Editing a minibinder against the Ceratocystis SSCRP protein

The target was the SSCRP protein from Ceratocystis, or possibly one domain of it: MKFSLASTLLAAVAAVSAAPSKQLDDRSTPAELTFRFHAAAAQYDLSFPADGQFHETGNTELNVNLIDTPGINAMSQCEFKTNGAMALAPTLDTSGNPQVAVGPPQPIIAVKCWGSCVPIYGDCFINGVPQGACCSGYCAANKCRPFQVSVTY

The starting design was a minibinder of 77 residues: MSKELRERIEEIRKLVEEGTPEAREKIISVLYDMIRFGNLSARIKQLALLFQMAVKKTTNKNDIKEDFIGFVQQASQ

The two are predicted to dock like this:
Amino acid sequence: MKFSLASTLLAAVAAVSAAPSKQLDDRSTPAELTFRFHAAAAQYDLSFPADGQFHETGNTELNVNLIDTPGINAMSQCEFKTNGAMALAPTLDTSGNPQVAVGPPQPIIAVKCWGSCVPIYGDCFINGVPQGACCSGYCAANKCRPFQVSVTY
Amino acid sequence: MSKELRERIEEIRKLVEEGTPEAREKIISVLYDMIRFGNLSARIKQLALLFQMAVKKTTNKNDIKEDFIGFVQQASQ
Repeated sequence: MKFSLASTLLAAVAAVSAAPSKQLDDRSTPAELTFRFHAAAAQYDLSFPADGQFHETGNTELNVNLIDTPGINAMSQCEFKTNGAMALAPTLDTSGNPQVAVGPPQPIIAVKCWGSCVPIYGDCFINGVPQGACCSGYCAANKCRPFQVSVTY
Repeated sequence: MSKELRERIEEIRKLVEEGTPEAREKIISVLYDMIRFGNLSARIKQLALLFQMAVKKTTNKNDIKEDFIGFVQQASQ
């Protein structure tokens, strides 16, 4: 059963559609992401939904060293498929948009992502309750911020 | 860190403590001078650009103060 019943009129027609059981409403459409993959002298884009499924880049020849990852915290909400060992390092561009650096530079075969992220100055906590990952990766004083802050009280 | 960077950080610190809208505009100007004319590394200029973007995005003096602390910590690495 996927529905709550709320109807102004209705019901006259007994169509046969059984939907037993309590169900969670599924109203989410995965966010559409567009990543830009940078190599030394070239780049390519991949647009894909944040649906938790791998999406192939179609590019197995360029050695990617930096990925622009707007709209998601790629360090916590994505997985990148590569043939070699890979380390990712988070950073921001000068407009505050998230990026990840790729070491060593290598082709990125596929990517999957899920969820969404909180923008800079959005609340990462409200009354002690976490609100999600910051797109920037930095949550301080209950807000997502462009700089990591070490606080010593 | 270099002498120029220390002097600019102290100038910005005083403006952050002032916390007025006029001080905010002066912070943006000091950062512009650092970016365009400063004898500073590319890394430091990139941090200054990021901090300038942050100051432009908010009028909340506490956000500017928190971001300044983060800027100084990263610039000091």

Nothing here was measured; all structures and outcomes were computational predictions.

In the starting model, the binder's third and fourth helices lay against loops of the target. Binder L50, F51 and F71 gathered around the target's F147, while binder D63 and D67 met a polar patch formed by target Y121, K143 and R145. Each trial edited the running best, at first the starting design, and was compared with it.

Trial 1 changed L to F at position 47, F to H at position 51 and A to Y at position 54. Predicted engagement was greatly reduced. The variant could not be placed reliably, so its contacts were unknown. Binder F51 had rested on target F147, and the backbone of A54 had hydrogen-bonded to target Y121, so added polarity or bulk may have disturbed a close fit.

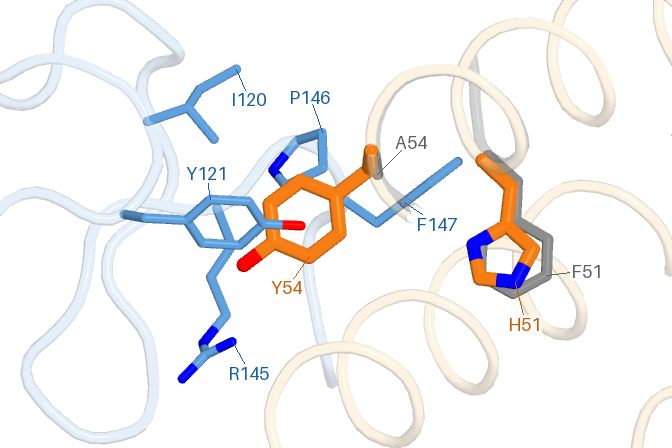
A to Y at position 54 and F to H at position 51, laid onto the earlier pose near target Y121 and F147, with old side chains gray, new ones orange and target residues blue. Each close-up shows one of several predicted models, with close polar atoms joined by dashes; the text goes by what most predictions agree on, which may be fewer bonds.

Trial 2 changed D to M at position 67, F to Y at position 71 and Q to M at position 74. What this did to modelled binding was weaken it severely, leaving no trustworthy pose. The edits removed the binder carboxylate that had linked target Y121 and R145, and altered side chains lying against target F147. Either could have contributed.

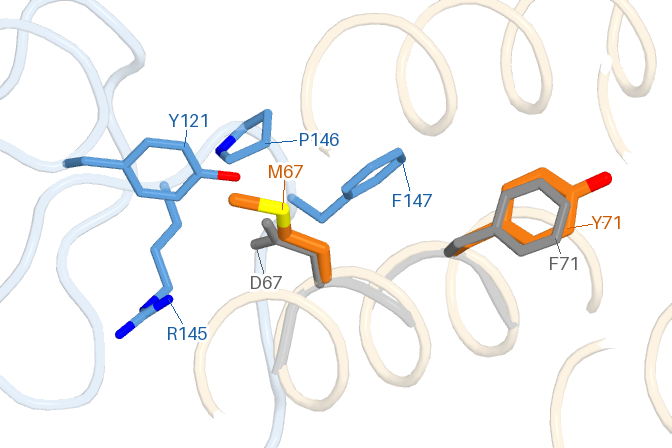
D to M at position 67 and F to Y at position 71, on the earlier pose beside target Y121, R145 and F147.

Trial 3 changed Q to Y at position 52, F to H at position 68 and Q to K at position 73. This variant was expected to bind far more tightly, and it became the running best. Binder Q52 had made no lasting contact, whereas Y52 lay against target L92 and hydrogen-bonded to the backbone of target G96. Position 68 stayed out of contact, and K73 gave up a hydrogen bond to target S150.

The binder also shifted, losing contacts with target T94 and S95 and a backbone bond to target Y121, while its Y32 reached target L92, D93 and G96. Tyrosine can cover a leucine while bonding to nearby backbone, which made Y52 a plausible contributor, though it was not tested alone.

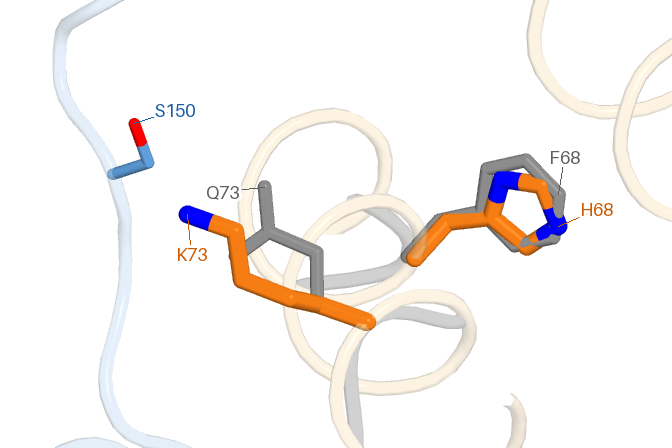
Q to K at position 73 and F to H at position 68, with target S150 and the old binder laid onto the new pose.

Trial 4 changed K to M at position 61. The computed interaction benefited, and the edit was carried forward. Neither side chain at this fourth-helix position held a contact with the target, so the interface did not explain the gain.

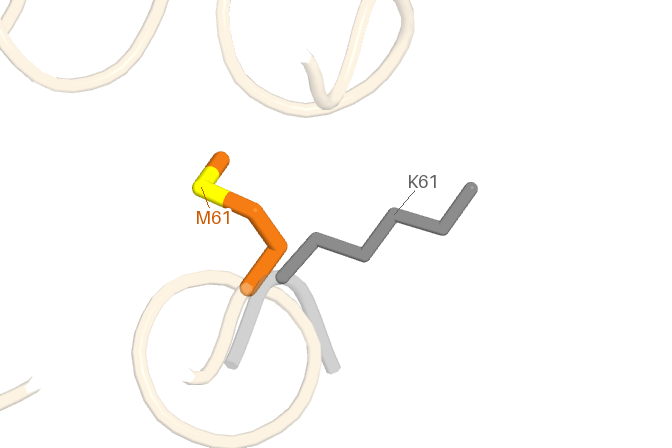
K to M at position 61, with no target residue near enough to draw.

Trial 5 changed R to K at position 6, N to E at position 62, D to E at position 63 and K to R at position 65. With these introduced, binding was predicted to improve, and all were kept. Only position 63 touched the target. The longer glutamate retained the contact with target Y121, the salt bridge to K143 and a backbone hydrogen bond to R145, but now lay against R145 instead of pairing with its charge. Elsewhere, binder Q46 lost a hydrogen bond to target M75. No single edit could be credited.

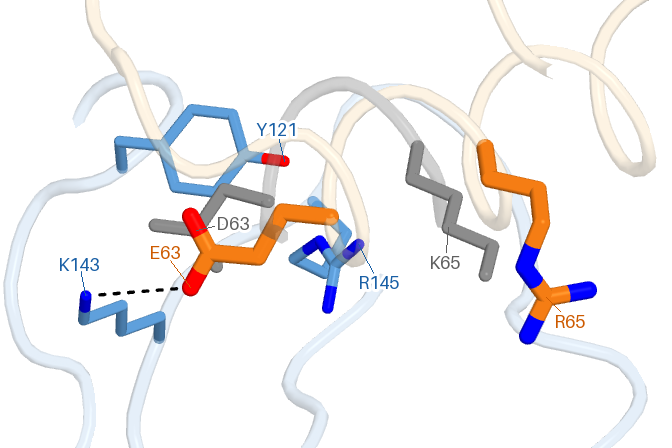
D to E at position 63 and K to R at position 65, with target Y121, K143 and R145.

Trial 6 changed I to F at position 35, L to D at position 47, L to F at position 50 and A to V at position 54. Predicted engagement fell sharply, and no dependable complex emerged. Binder L47 and L50 had covered target F147, an unpromising neighbour for a charge. The larger side chains may also have crowded target L92 or Y121.

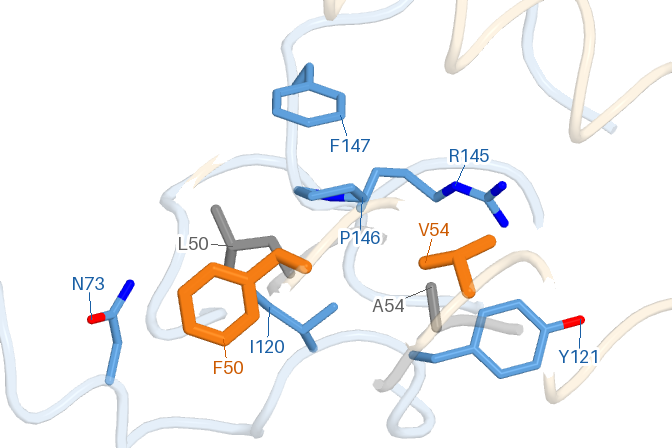
L to F at position 50 and A to V at position 54, with target Y121, P146 and F147.

Trial 7 changed A to E at position 42, A to R at position 54, E to D at position 63 and F to L at position 71. Together they greatly weakened modelled binding. Binder E42 reached target A89, but the other edited positions lost their contacts, and binder L50 and F51 left target F147. Aspartate at 63 had been accommodated earlier, so a likelier problem was arginine where a small alanine had fitted against target Y121 and P146.

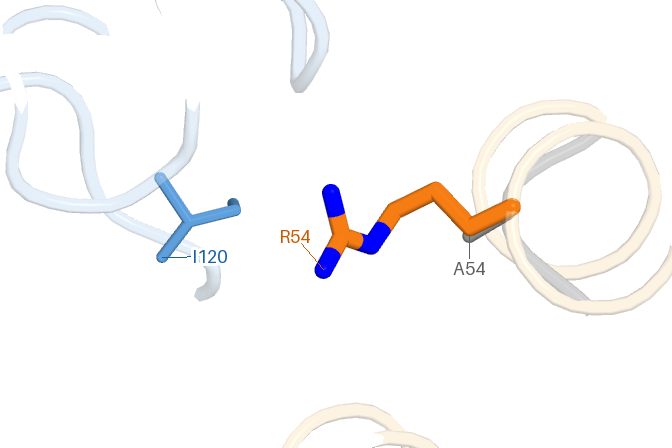
A to R at position 54 near target I120, with the old binder laid onto the new pose.

Trial 8 changed A to E at position 42, L to I at position 49, K to Y at position 57 and D to S at position 67. The expectation was much weaker binding. Binder S67 still hydrogen-bonded to target Y121 but could not supply the salt bridge to target R145, and position 57 no longer leaned on that tyrosine. New packing of binder I49 on target P90 and T91 apparently did not compensate.

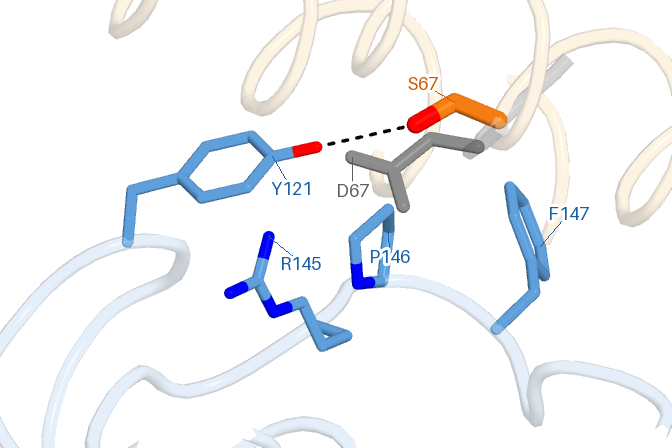
D to S at position 67, with target Y121, R145 and P146.

Trial 9 changed R to A at position 36, Q to L at position 46, Y to F at position 52 and E to M at position 63. The predicted interaction suffered. Much of the packing survived, but positions 36 and 52 lost their hydrogen bonds to the target backbone at L92 and G96, and position 63 lost its salt bridge to target K143. This suggested that nonpolar contact alone could not replace those links.

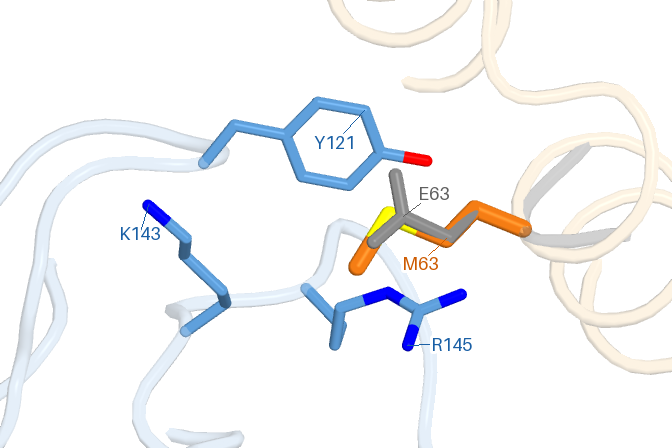
E to M at position 63, with target Y121, K143 and R145.

Trial 10 changed M to L at position 53, A to P at position 54, E to Q at position 63 and E to V at position 66. Once these were in, computed binding weakened greatly. The salt bridges from binder E63 and E66 to target K143 and R145 disappeared. Binder P54 still touched target Y121 and P146, but proline lacks the amide hydrogen a helix uses and may have strained the third helix.

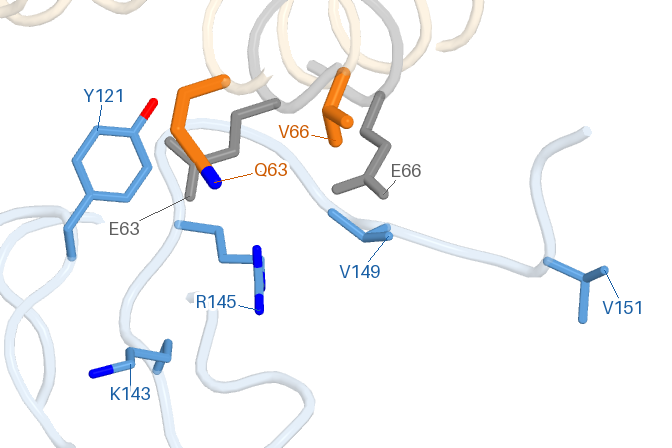
E to Q at position 63 and E to V at position 66, with target Y121, K143 and R145.

Trial 11 changed K to R at position 6, D to N at position 33, Q to N at position 46 and F to M at position 51. Predicted engagement was comparable to that of the running best, which stayed in place. Positions 6 and 33 were out of contact, the shorter N46 only grazed target M75, and binder Q74 gained a hydrogen bond to target Y138. Binder M51 still covered target F147, suggesting that a ring was not essential there.

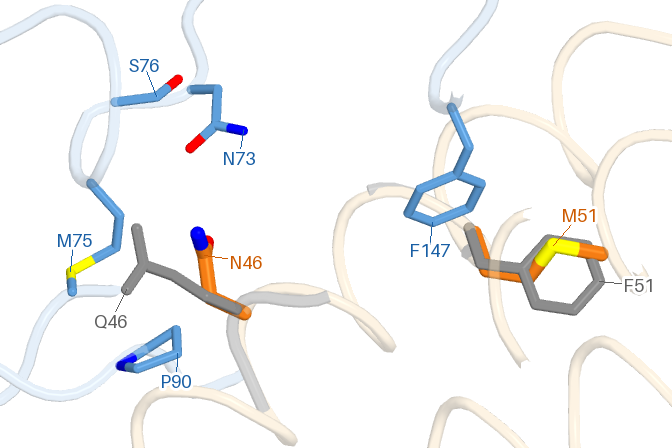
Q to N at position 46 and F to M at position 51, with target N73, M75 and F147.

Trial 12 changed Y to F at position 52, F to A at position 71 and Q to R at position 74. Their effect was to weaken predicted binding substantially. The binder took a different pose, in which F52 kept target L92 but lacked the hydroxyl to bond with target G96, and A71 no longer reached target F147. Loosening both patches may have let it move.

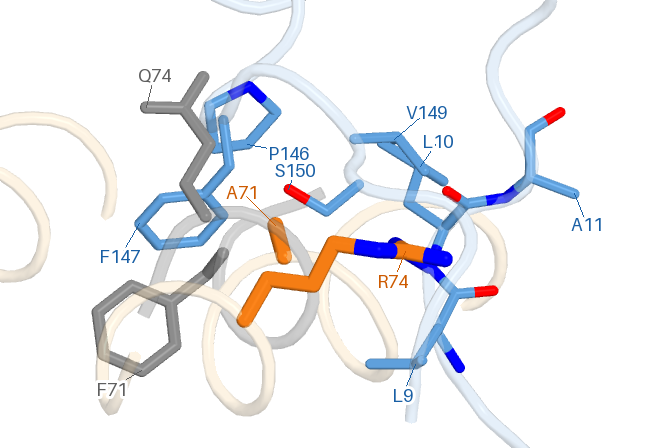
Q to R at position 74 and F to A at position 71, with target L10 and F147 and the old binder laid onto the new pose.

Trial 13 changed E to L at position 63, G to F at position 70 and Q to V at position 74. This variant was expected to bind far more weakly. Binder F70 gained packing on target F147 and V149, but V74 made no contact, and L63 kept only target Y121, losing K143 and R145. The added hydrophobic contact seemed a poor trade for the polar ones.

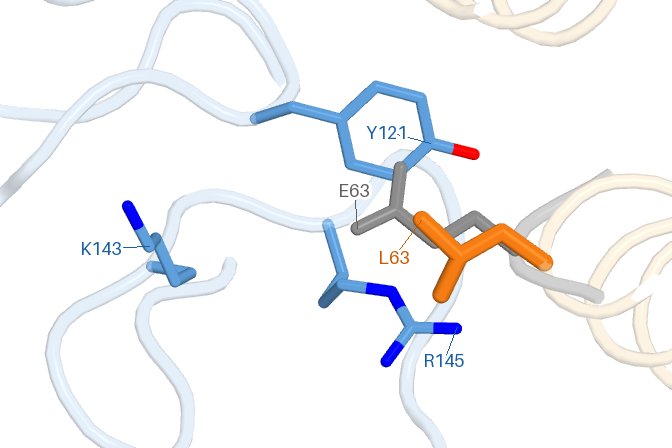
E to L at position 63, with target Y121, K143 and R145.

Trial 14 changed T to W at position 58. The modelled interaction suffered. In the binder loop between the third and fourth helices, threonine had nestled against target Y121. Tryptophan made no stable contact, perhaps because it was too large to fit, and binder T59 touched that tyrosine instead.

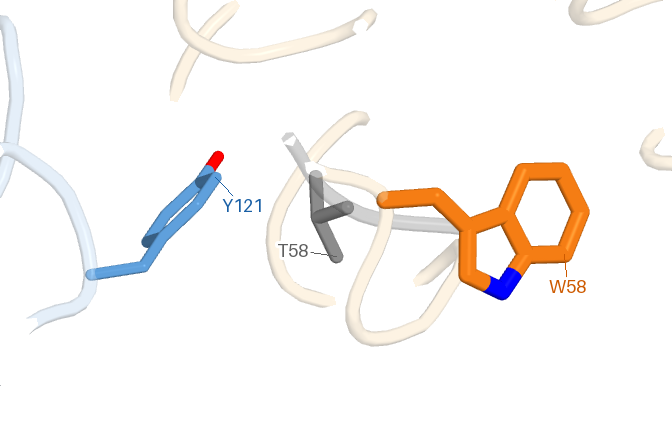
T to W at position 58, with target Y121.

Trial 15 changed K to F at position 57, E to L at position 63, D to Q at position 67 and G to F at position 70. With these edits, binding was predicted to weaken drastically. The binder adopted another pose, with the edited residues near target A85, A101 and P105. Removing both acids may have cost it the charge pairing that located it on target K143 and R145.

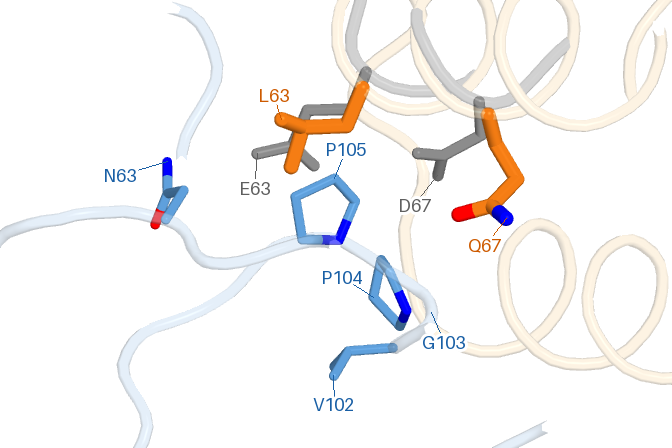
D to Q at position 67 and E to L at position 63, near target V102 to P105, with the old binder laid onto the new pose.

Trial 16 changed R to W at position 36. Computed engagement was much reduced. From the second helix, tryptophan kept a hydrogen bond to the backbone of target L92 and exchanged packing on target T94 for T91 and L92. These modest differences did not readily explain so large a loss, though arginine's charge or flexible reach may have mattered.

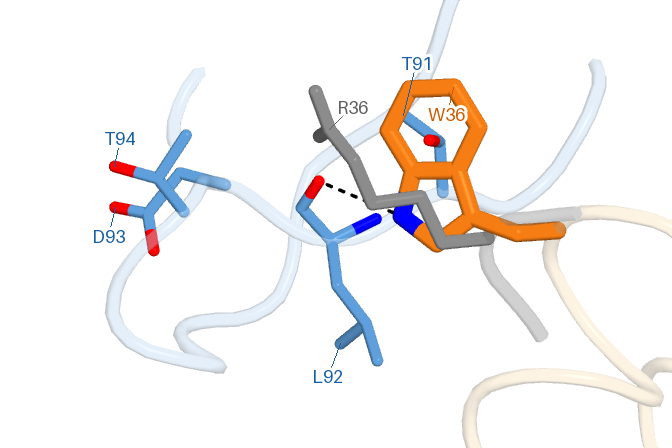
R to W at position 36, with target T91, L92, D93 and T94.

Trial 17 changed D to L at position 67. What this edit did to predicted binding was weaken it greatly. Leucine sat against target P146 and F147 but offered neither the hydrogen bond to target Y121 nor the salt bridge to R145. Binder E63 also switched its salt bridge from target K143 to R145. This edit isolated position 67, and suggested that its carboxylate organized the surrounding polar contacts.

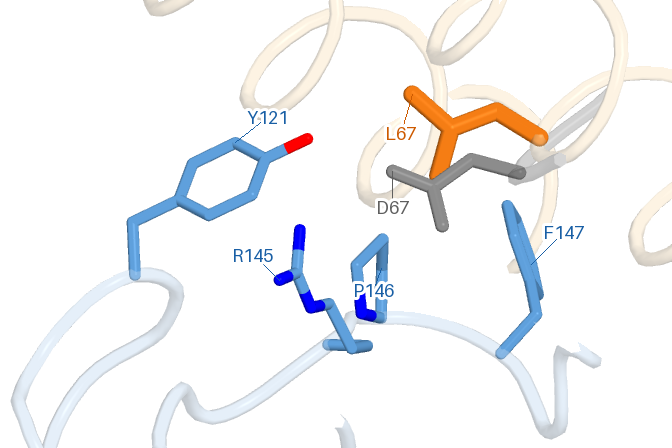
D to L at position 67, with target Y121, R145, P146 and F147.

Trial 18 changed K to S at position 45, F to V at position 51, Y to T at position 52 and D to F at position 67. Far weaker binding was expected, and the variant's placement was uncertain. The edits shortened side chains that had reached target P90, F147 and L92, and again removed binder D67. Their separate costs could not be told apart.

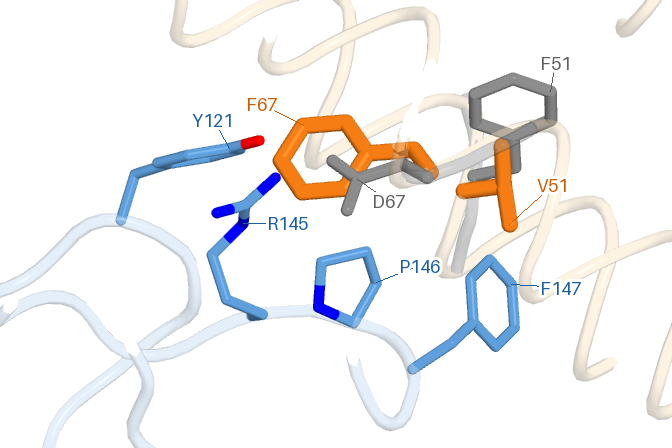
D to F at position 67 and F to V at position 51, on the earlier pose beside target Y121, R145 and F147.

The best design overall carried the edits of trials 3, 4 and 5, and was predicted to bind far better than the start: MSKELKERIEEIRKLVEEGTPEAREKIISVLYDMIRFGNLSARIKQLALLFYMAVKKTTNMEEIREDHIGFVKQASQ

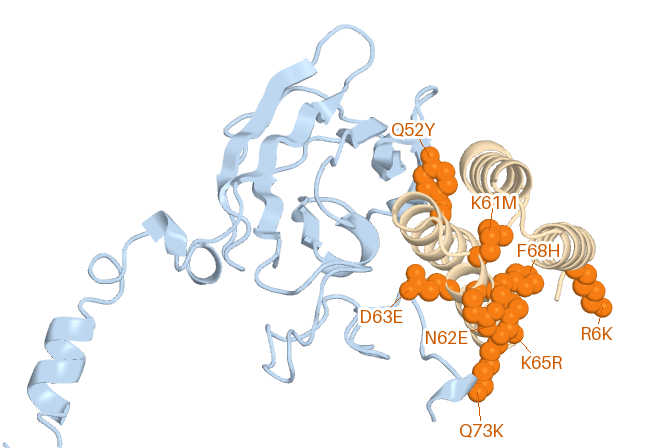
The whole final complex, with the target pale blue, the binder pale orange and side chains that differ from the start as orange spheres.

So what did this target want from a binder? At target Y121, K143 and R145, the predictions favored acidic side chains. The evidence was clearest for binder D67, while E63 and E66 were supported only by combined edits. Around the same tyrosine, they favored compact residues at binder positions 54 and 58, with K57 lying alongside.

At target F147, they favored a hydrophobic cluster of binder L47, L50, F51 and F71, with methionine apparently tolerated at 51. Along target L92 to G96, they favored side chains that both packed and hydrogen-bonded to backbone, namely binder Y32, R36 and Y52, with I35 adding nonpolar contact.

The predictions argued against trading the acids for hydrophobic residues and against tryptophan at 36 or 58. More tentatively, they argued against bulk or proline at 54, a charge at 47, and losing the hydroxyl at 52. Extra packing repeatedly failed to make up for lost polar contacts.